The target is a DUF7716 domain-containing protein from Pseudomonas.

Target sequence: MLMSKINTKESTTIASVIEAVQSGSVNIDDLCVYAEEDVDDISLELICYLDEYPTVSGDIEVFSDFVVSNNLELVYYGQQFKDVVINVLSQKKSASLEEVLSALNYYLENDDFLEVN

Starting minibinder sequence: MSEEEKEEAKHLLRLAFLKVRAGQEVEITKEEFIELMAFILERYLEALDRELEEVSKFSSIEEFRKHFEGNIGQFVRELSLVFGVYFESRRRQ

A model of the two together, with the target as the first chain:
């Protein structure tokens, strides 16, 4: 069965979020991706949560009660996540989850889109 | 831009983005505006350089245009954000 439905503040995986964005079953633009640990790279199996963007007080980001209470770390703004997924698919309609993941990690490191062949 | 300047610009852009999304007031100086514009344009030119090296992988002009328009959407949104914030900053003094 496909994991095409993603609810906020519930655990999921990066793989499931990618699939949901690809299918259009979630509009991630207004959400962020959070994880239980600060990671250099994400993996398809990484447990993550979707929740709202932080607000700002002074020069400090203010996260939701859910994010703070669960000691979650911001991994990705949803808008950027979606931009990467769409970019990969515009280059290769049949891109695998691993290819999309590679592009997501490339963007985190480089602030740029990966060329997929 | 230096790596320090790039990090400063990224921070300013991030804060502006979050504040606008939250409906919070944001003001930037002319110096900050120029710094943000330089950062965004440098990233865009680097991305454009890569796109031009890969143009042959697309089988038609229409296919390339679709990819290109999707790819630059991020930069267009960032430019709109920065111009909008600066324009409002100048109007309010």
């Amino acid at each position: 069965m496909l994991m095409s439905k993603i609810n906020t503040k519930e655990s999921t995986t990066i793989a499931s979020v990618i699939e949901a964005v690809q299918s259009g079953s979630v509009n991630i633009d207004d959400l962020c991706v959070y994880a239980e640990e600060d990671v250099d790279d994400i993996s398809l199996e990484l447990i993550c949560y979707l929740d709202e963007y932080p607000t700002v007080s002074g020069d400090i980001e203010v996260f939701s009660d859910f994010v703070v209470s669960n000691n979650l770390e911001l991994v990705y703004y949803g808008q950027q996540f979606k931009d990467v997924v769409i970019n990969v698919l515009s280059q290769k309609k049949s891109a695998s989850l691993e290819e999309v993941l590679s592009a997501l990690n490339y963007y985190l490191e480089n602030d740029d889109f990966l060329e997929v062949n | 831009m230096s790596e320090e300047e790039k990090e400063e610009a990224k921070h300013l852009l991030r804060l502006a983005f979050l504040k606008v999304r939250a409906g919070q007031e944001v003001e930037i100086t002319k110096e900050e505006f120029i710094e943000l514009m330089a950062f965004i344009l440098e990233r865009y030119l680097e991305a454009l350089d890569r796109e031009l090296e890969e143009v042959s992988k697309f089988s038609s002009i229409e296919e390339f245009r679709k990819h290109f328009e999707g790819n630059i959407g991020q930069f267009v949104r960032e430019l709109s954000l920065v111009f909008g914030v600066y324009f409002e900053s100048r109007r309010r003094q």

All structures and binding effects described here were computed, not observed in experiments.

The first mutant, R43K in the binder's second helix, was about as good a predicted binder as its parent, the starting design. R43 had only grazed the target's Y107 and D111. The lysine formed a salt bridge with D111, but the binder's K10 lost its own bridge to that residue, so the exchange may have evened out.

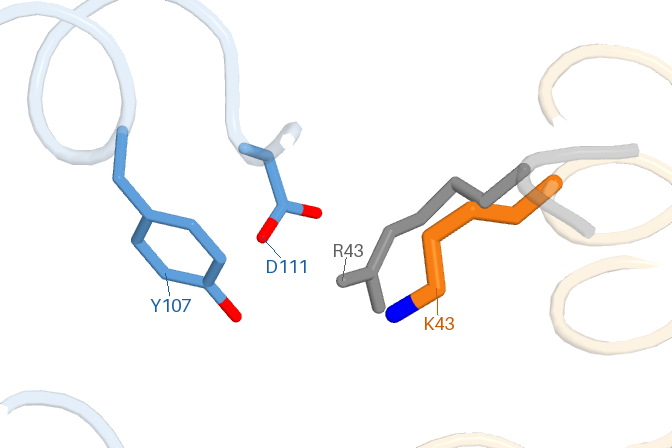
R43K beside the target's Y107 and D111, with the old side chain in gray, the new one in orange and target residues in blue. The close-ups each come from a single predicted structure, whose polar contacts are dashed; some don't hold up in repeat predictions, and the text doesn't count them.

F39Y, also in the second helix, left predicted binding essentially unchanged. Neither ring made steady contact with the target, so the added hydroxyl had no evident partner there.

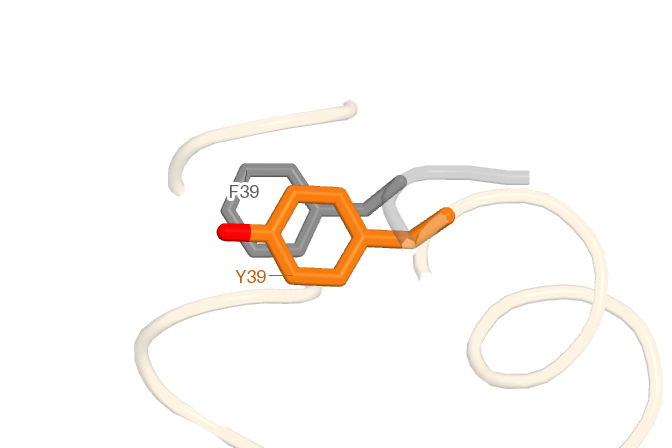
F39Y, with no target residue close enough to be drawn.

R21A, in the first helix, gave a poorer predicted binder. The arginine had formed a salt bridge with the target's D30 and lain against its Y53. Alanine, short and uncharged, did neither, which probably explains the decline. The binder's F17 also lost contact with the target's Y77.

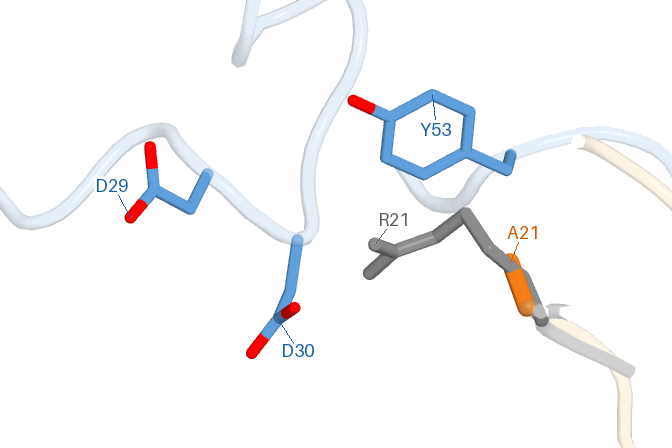
R21A with the target's D29, D30 and Y53.

Combining N71Q and Q74H in the third helix produced a predicted binder on a par with the parent. N71 had hydrogen-bonded to the target's N87 and rested on F113, whereas the glutamine only brushed them. Position 74 traded a hydrogen bond to the target's Y107 for one to D83 and a contact with F113. Gains and losses may have cancelled.

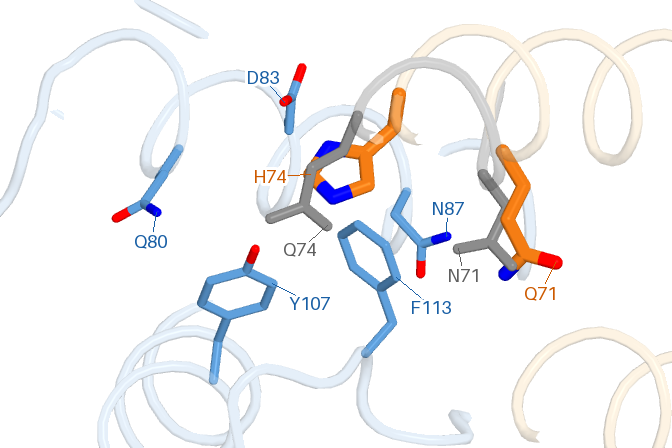
N71Q and Q74H with the target's Q80, D83, N87, Y107 and F113.

With K10Y, in the first helix, predicted binding stayed about level. The tyrosine gave up the salt bridge to the target's D111, but the binder's R43 formed one instead. As with R43K, it seemed to matter little which basic residue met this aspartate.

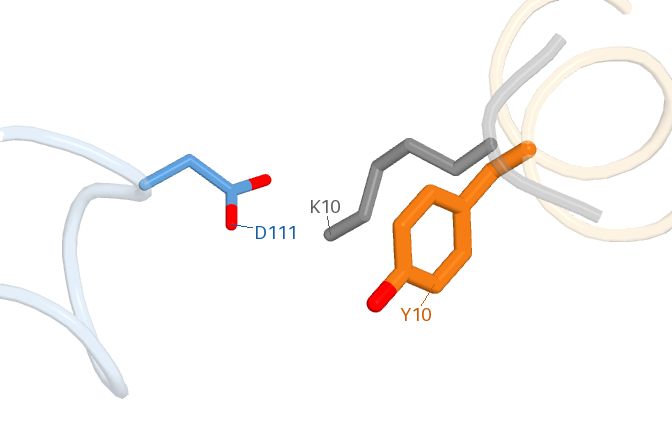
K10Y with the target's D111.

E54V, in the second helix, made little difference to predicted binding. Valine removed a negative charge near the target's E115 while staying in contact with it. However, the binder's K57 lost its salt bridge to E115, perhaps offsetting any relief from repulsion.

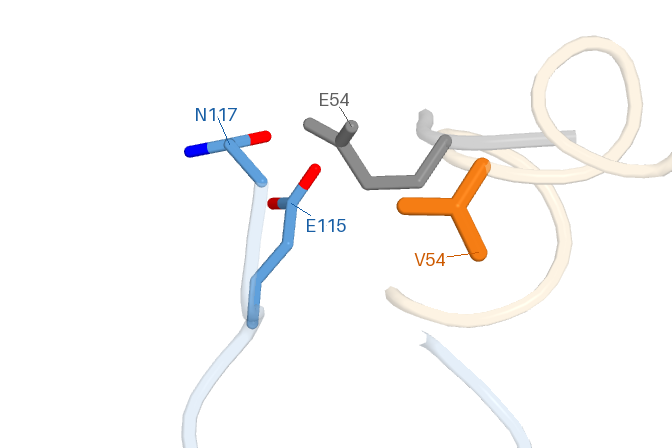
E54V with the target's E115 and N117.

The third-helix mutant R77K was a comparable predicted binder. Lysine kept the salt bridge to the target's D83 but not the arginine's contact with Q79, suggesting that either positive side chain could serve.

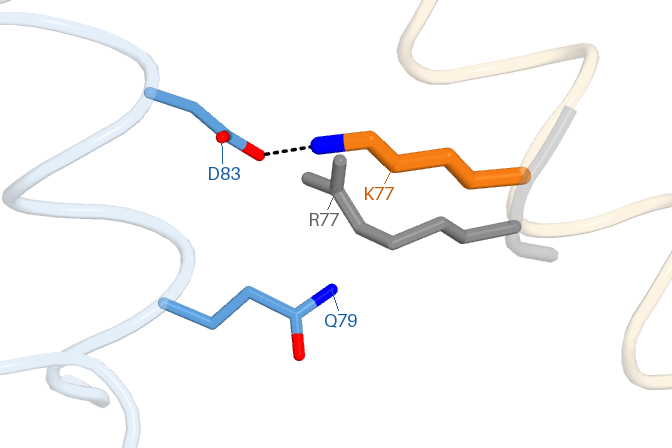
R77K with the target's Q79 and D83.

R21Y was a much poorer predicted binder. The tyrosine still touched the target's D30 and Y53, but a neutral hydrogen bond to D30 replaced the salt bridge. Together with R21A, this pointed to a need for positive charge here. The rigid ring may also have fitted badly, though the contacts did not explain why it fared worse than alanine.

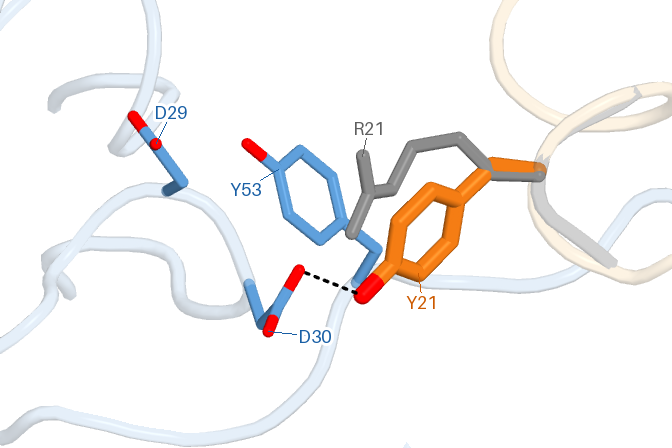
R21Y with the target's D29, D30 and Y53.

A poorer predicted binder also came from R43L. The arginine's light contacts with the target's Y107 and D111 disappeared, and leucine made no steady ones. Since lysine had been tolerated, a positive charge near the target's acidic D111 and D112 probably helped even without a close pairing.

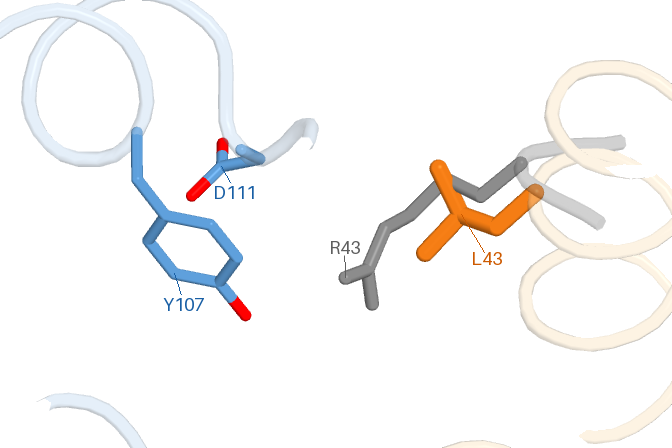
R43L with the target's Y107 and D111.

N71Q and F75H together, both in the third helix, made a better predicted binder, which became the new parent. The longer glutamine kept the hydrogen bond to the target's N87 and added one to E115, in place of the contact with F113. Neither residue at position 75 steadily touched the target. Elsewhere, the binder's H67 gained a hydrogen bond to the target's E115, and R43 one to the backbone of D111. This richer polar network may have helped, but neither change was tested alone, and N71Q had brought no gain alongside Q74H.

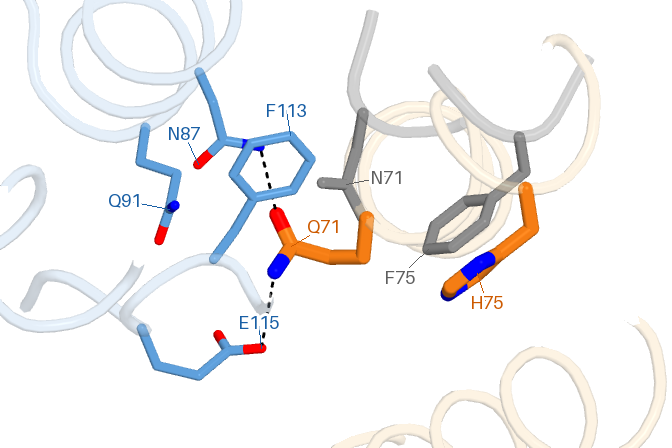
N71Q and F75H with the target's N87, Q91, F113 and E115.

Adding F17W in the first helix yielded a better predicted binder, and the change was carried forward. Tryptophan lay against the same target residues as phenylalanine had, Y53, Y77 and Q79, and its larger ring plausibly covered this aromatic patch more fully. Nearby, the binder's R21 gained a hydrogen bond to the target's Q79, while L18 lost contact with Y53.

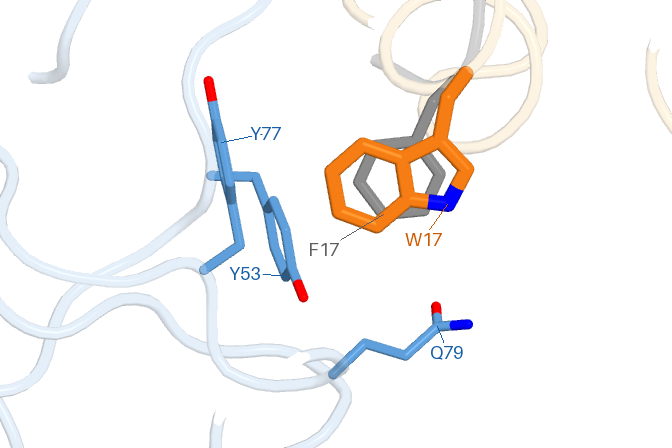
F17W with the target's Y53, Y77 and Q79.

K19R, in the same helix, roughly matched the parent as a predicted binder. Arginine kept the lysine's contact with the target's V56 and added a hydrogen bond to the backbone of G58. Such an exposed bond competes with water, which may be why it brought no clear benefit.

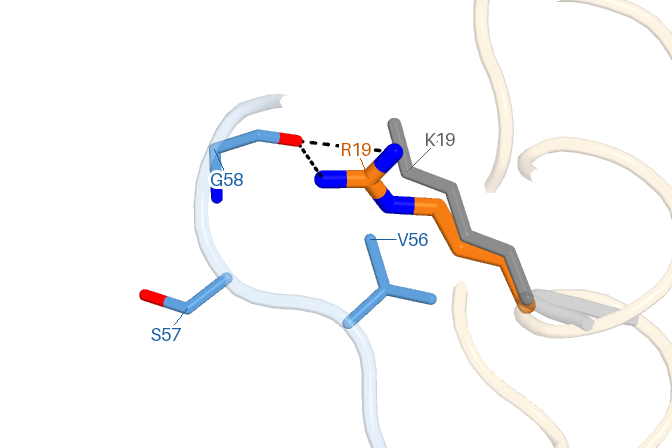
K19R with the target's V56, S57 and G58.

Q71W turned the parent into a far poorer predicted binder. The glutamine had been hydrogen-bonding to the target's N87, Q91 and E115, while tryptophan merely skimmed D112 and F113. The binder's H67, G70 and Q74 lost contacts as well. A bulky ring apparently could not fit a polar site that had accepted both asparagine and glutamine.

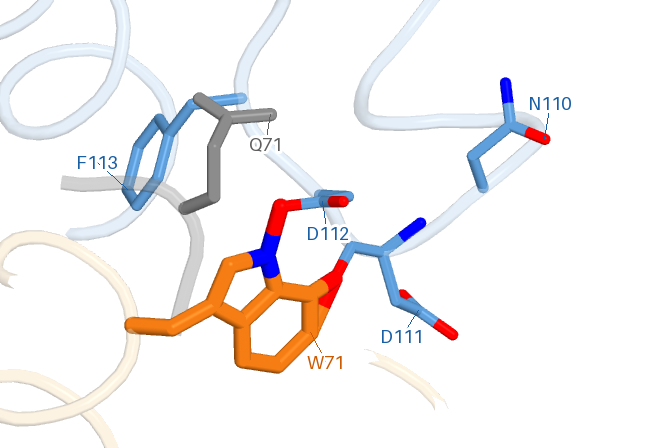
Q71W, with the old binder laid onto the new pose, beside the target's N110, D111, D112 and F113.

The K19L mutant was a much poorer predicted binder. The lysine had rested against the target's V56, but with leucine the complex could not be modelled reliably, so there were no new contacts to interpret. Given that arginine was tolerated, a long, positive side chain may be needed beside this acidic target loop.

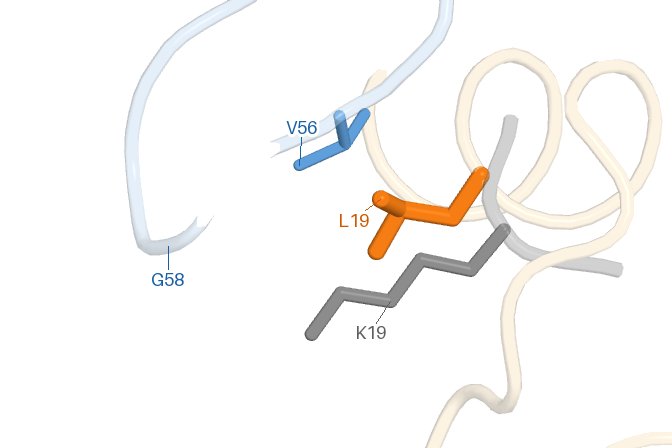
K19L with the target's V56 and G58.

E78R, in the third helix, was a better predicted binder and took over as the parent. The glutamate had made no steady contact, whereas arginine hydrogen-bonded to the target's Y107 and formed a salt bridge with D111, which the binder's K10 gave up. The binder's R43 gained a salt bridge to the target's D112, and H75 a hydrogen bond to it. Reversing the charge probably suited this strongly acidic stretch.

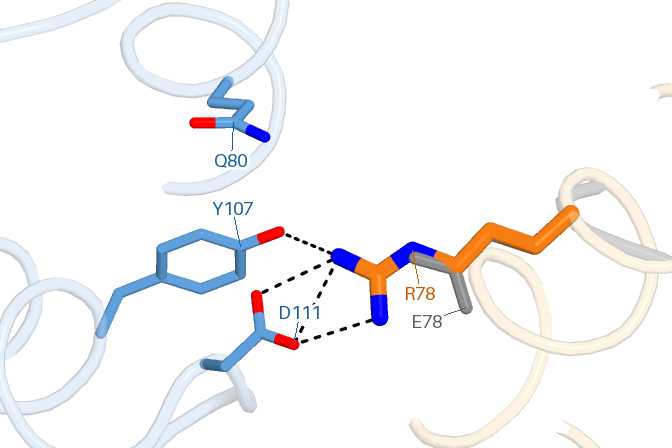
E78R with the target's Q80, Y107 and D111.

V55A, in the second helix, was neither a better nor a poorer predicted binder. Neither side chain engaged the target, so trimming this one had little to alter at the interface.

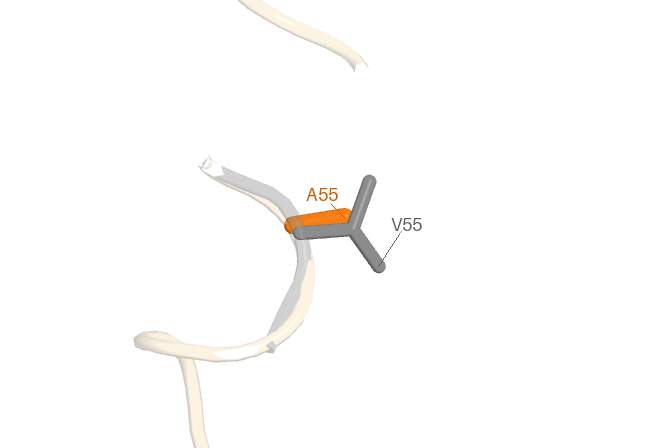
V55A, with no target residue near enough to be drawn.

Predicted binding also held steady with K57R in that helix. In this parent the lysine had no lasting target contact, while arginine formed a salt bridge with the target's E115 and a hydrogen bond to N117. These lay at the target's C-terminal end, where flexibility and exposure to water may have limited their worth.

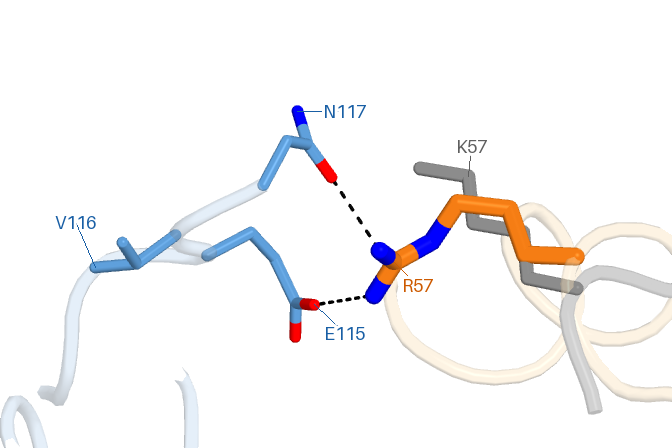
K57R with the target's E115, V116 and N117.

The best design overall carried F17W, N71Q, F75H and E78R. It was a far better predicted binder than the starting design, with a confidently modelled interface.

Final sequence: MSEEEKEEAKHLLRLAWLKVRAGQEVEITKEEFIELMAFILERYLEALDRELEEVSKFSSIEEFRKHFEGQIGQHVRRLSLVFGVYFESRRRQ

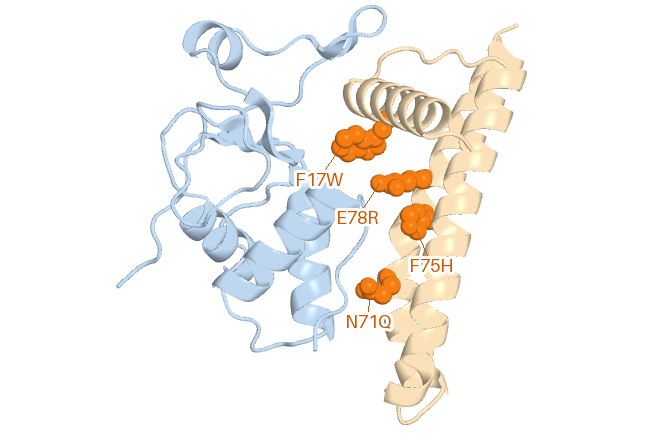
The whole final complex, with the target in pale blue, the binder in pale orange and side chains that differ from the start as orange spheres.

The predictions favor a binder that covers the target's aromatic patch and meets its acidic loops with positive charge. On the first helix, that means a large aromatic residue at 17 against the target's Y53, Y77 and Q79, arginine at 21 for D30, and lysine or arginine at 19 beside V56. The binder's L15 and L18 also supplied nonpolar contact around the target's V56, though neither was varied.

On the other helices, the predictions favor basic residues at 43 and 78, facing the target's D111 and D112, and a slim hydrogen-bonding side chain at 71 for N87, Q91 and E115. Glutamine filled that role in the company of H75. The changes to avoid are those that remove the positive charge at binder positions 19, 21 or 43, or put a bulky ring at 21 or 71. Extra polar contacts at the rim, and changes at positions that do not touch the target, offered little predicted gain on their own.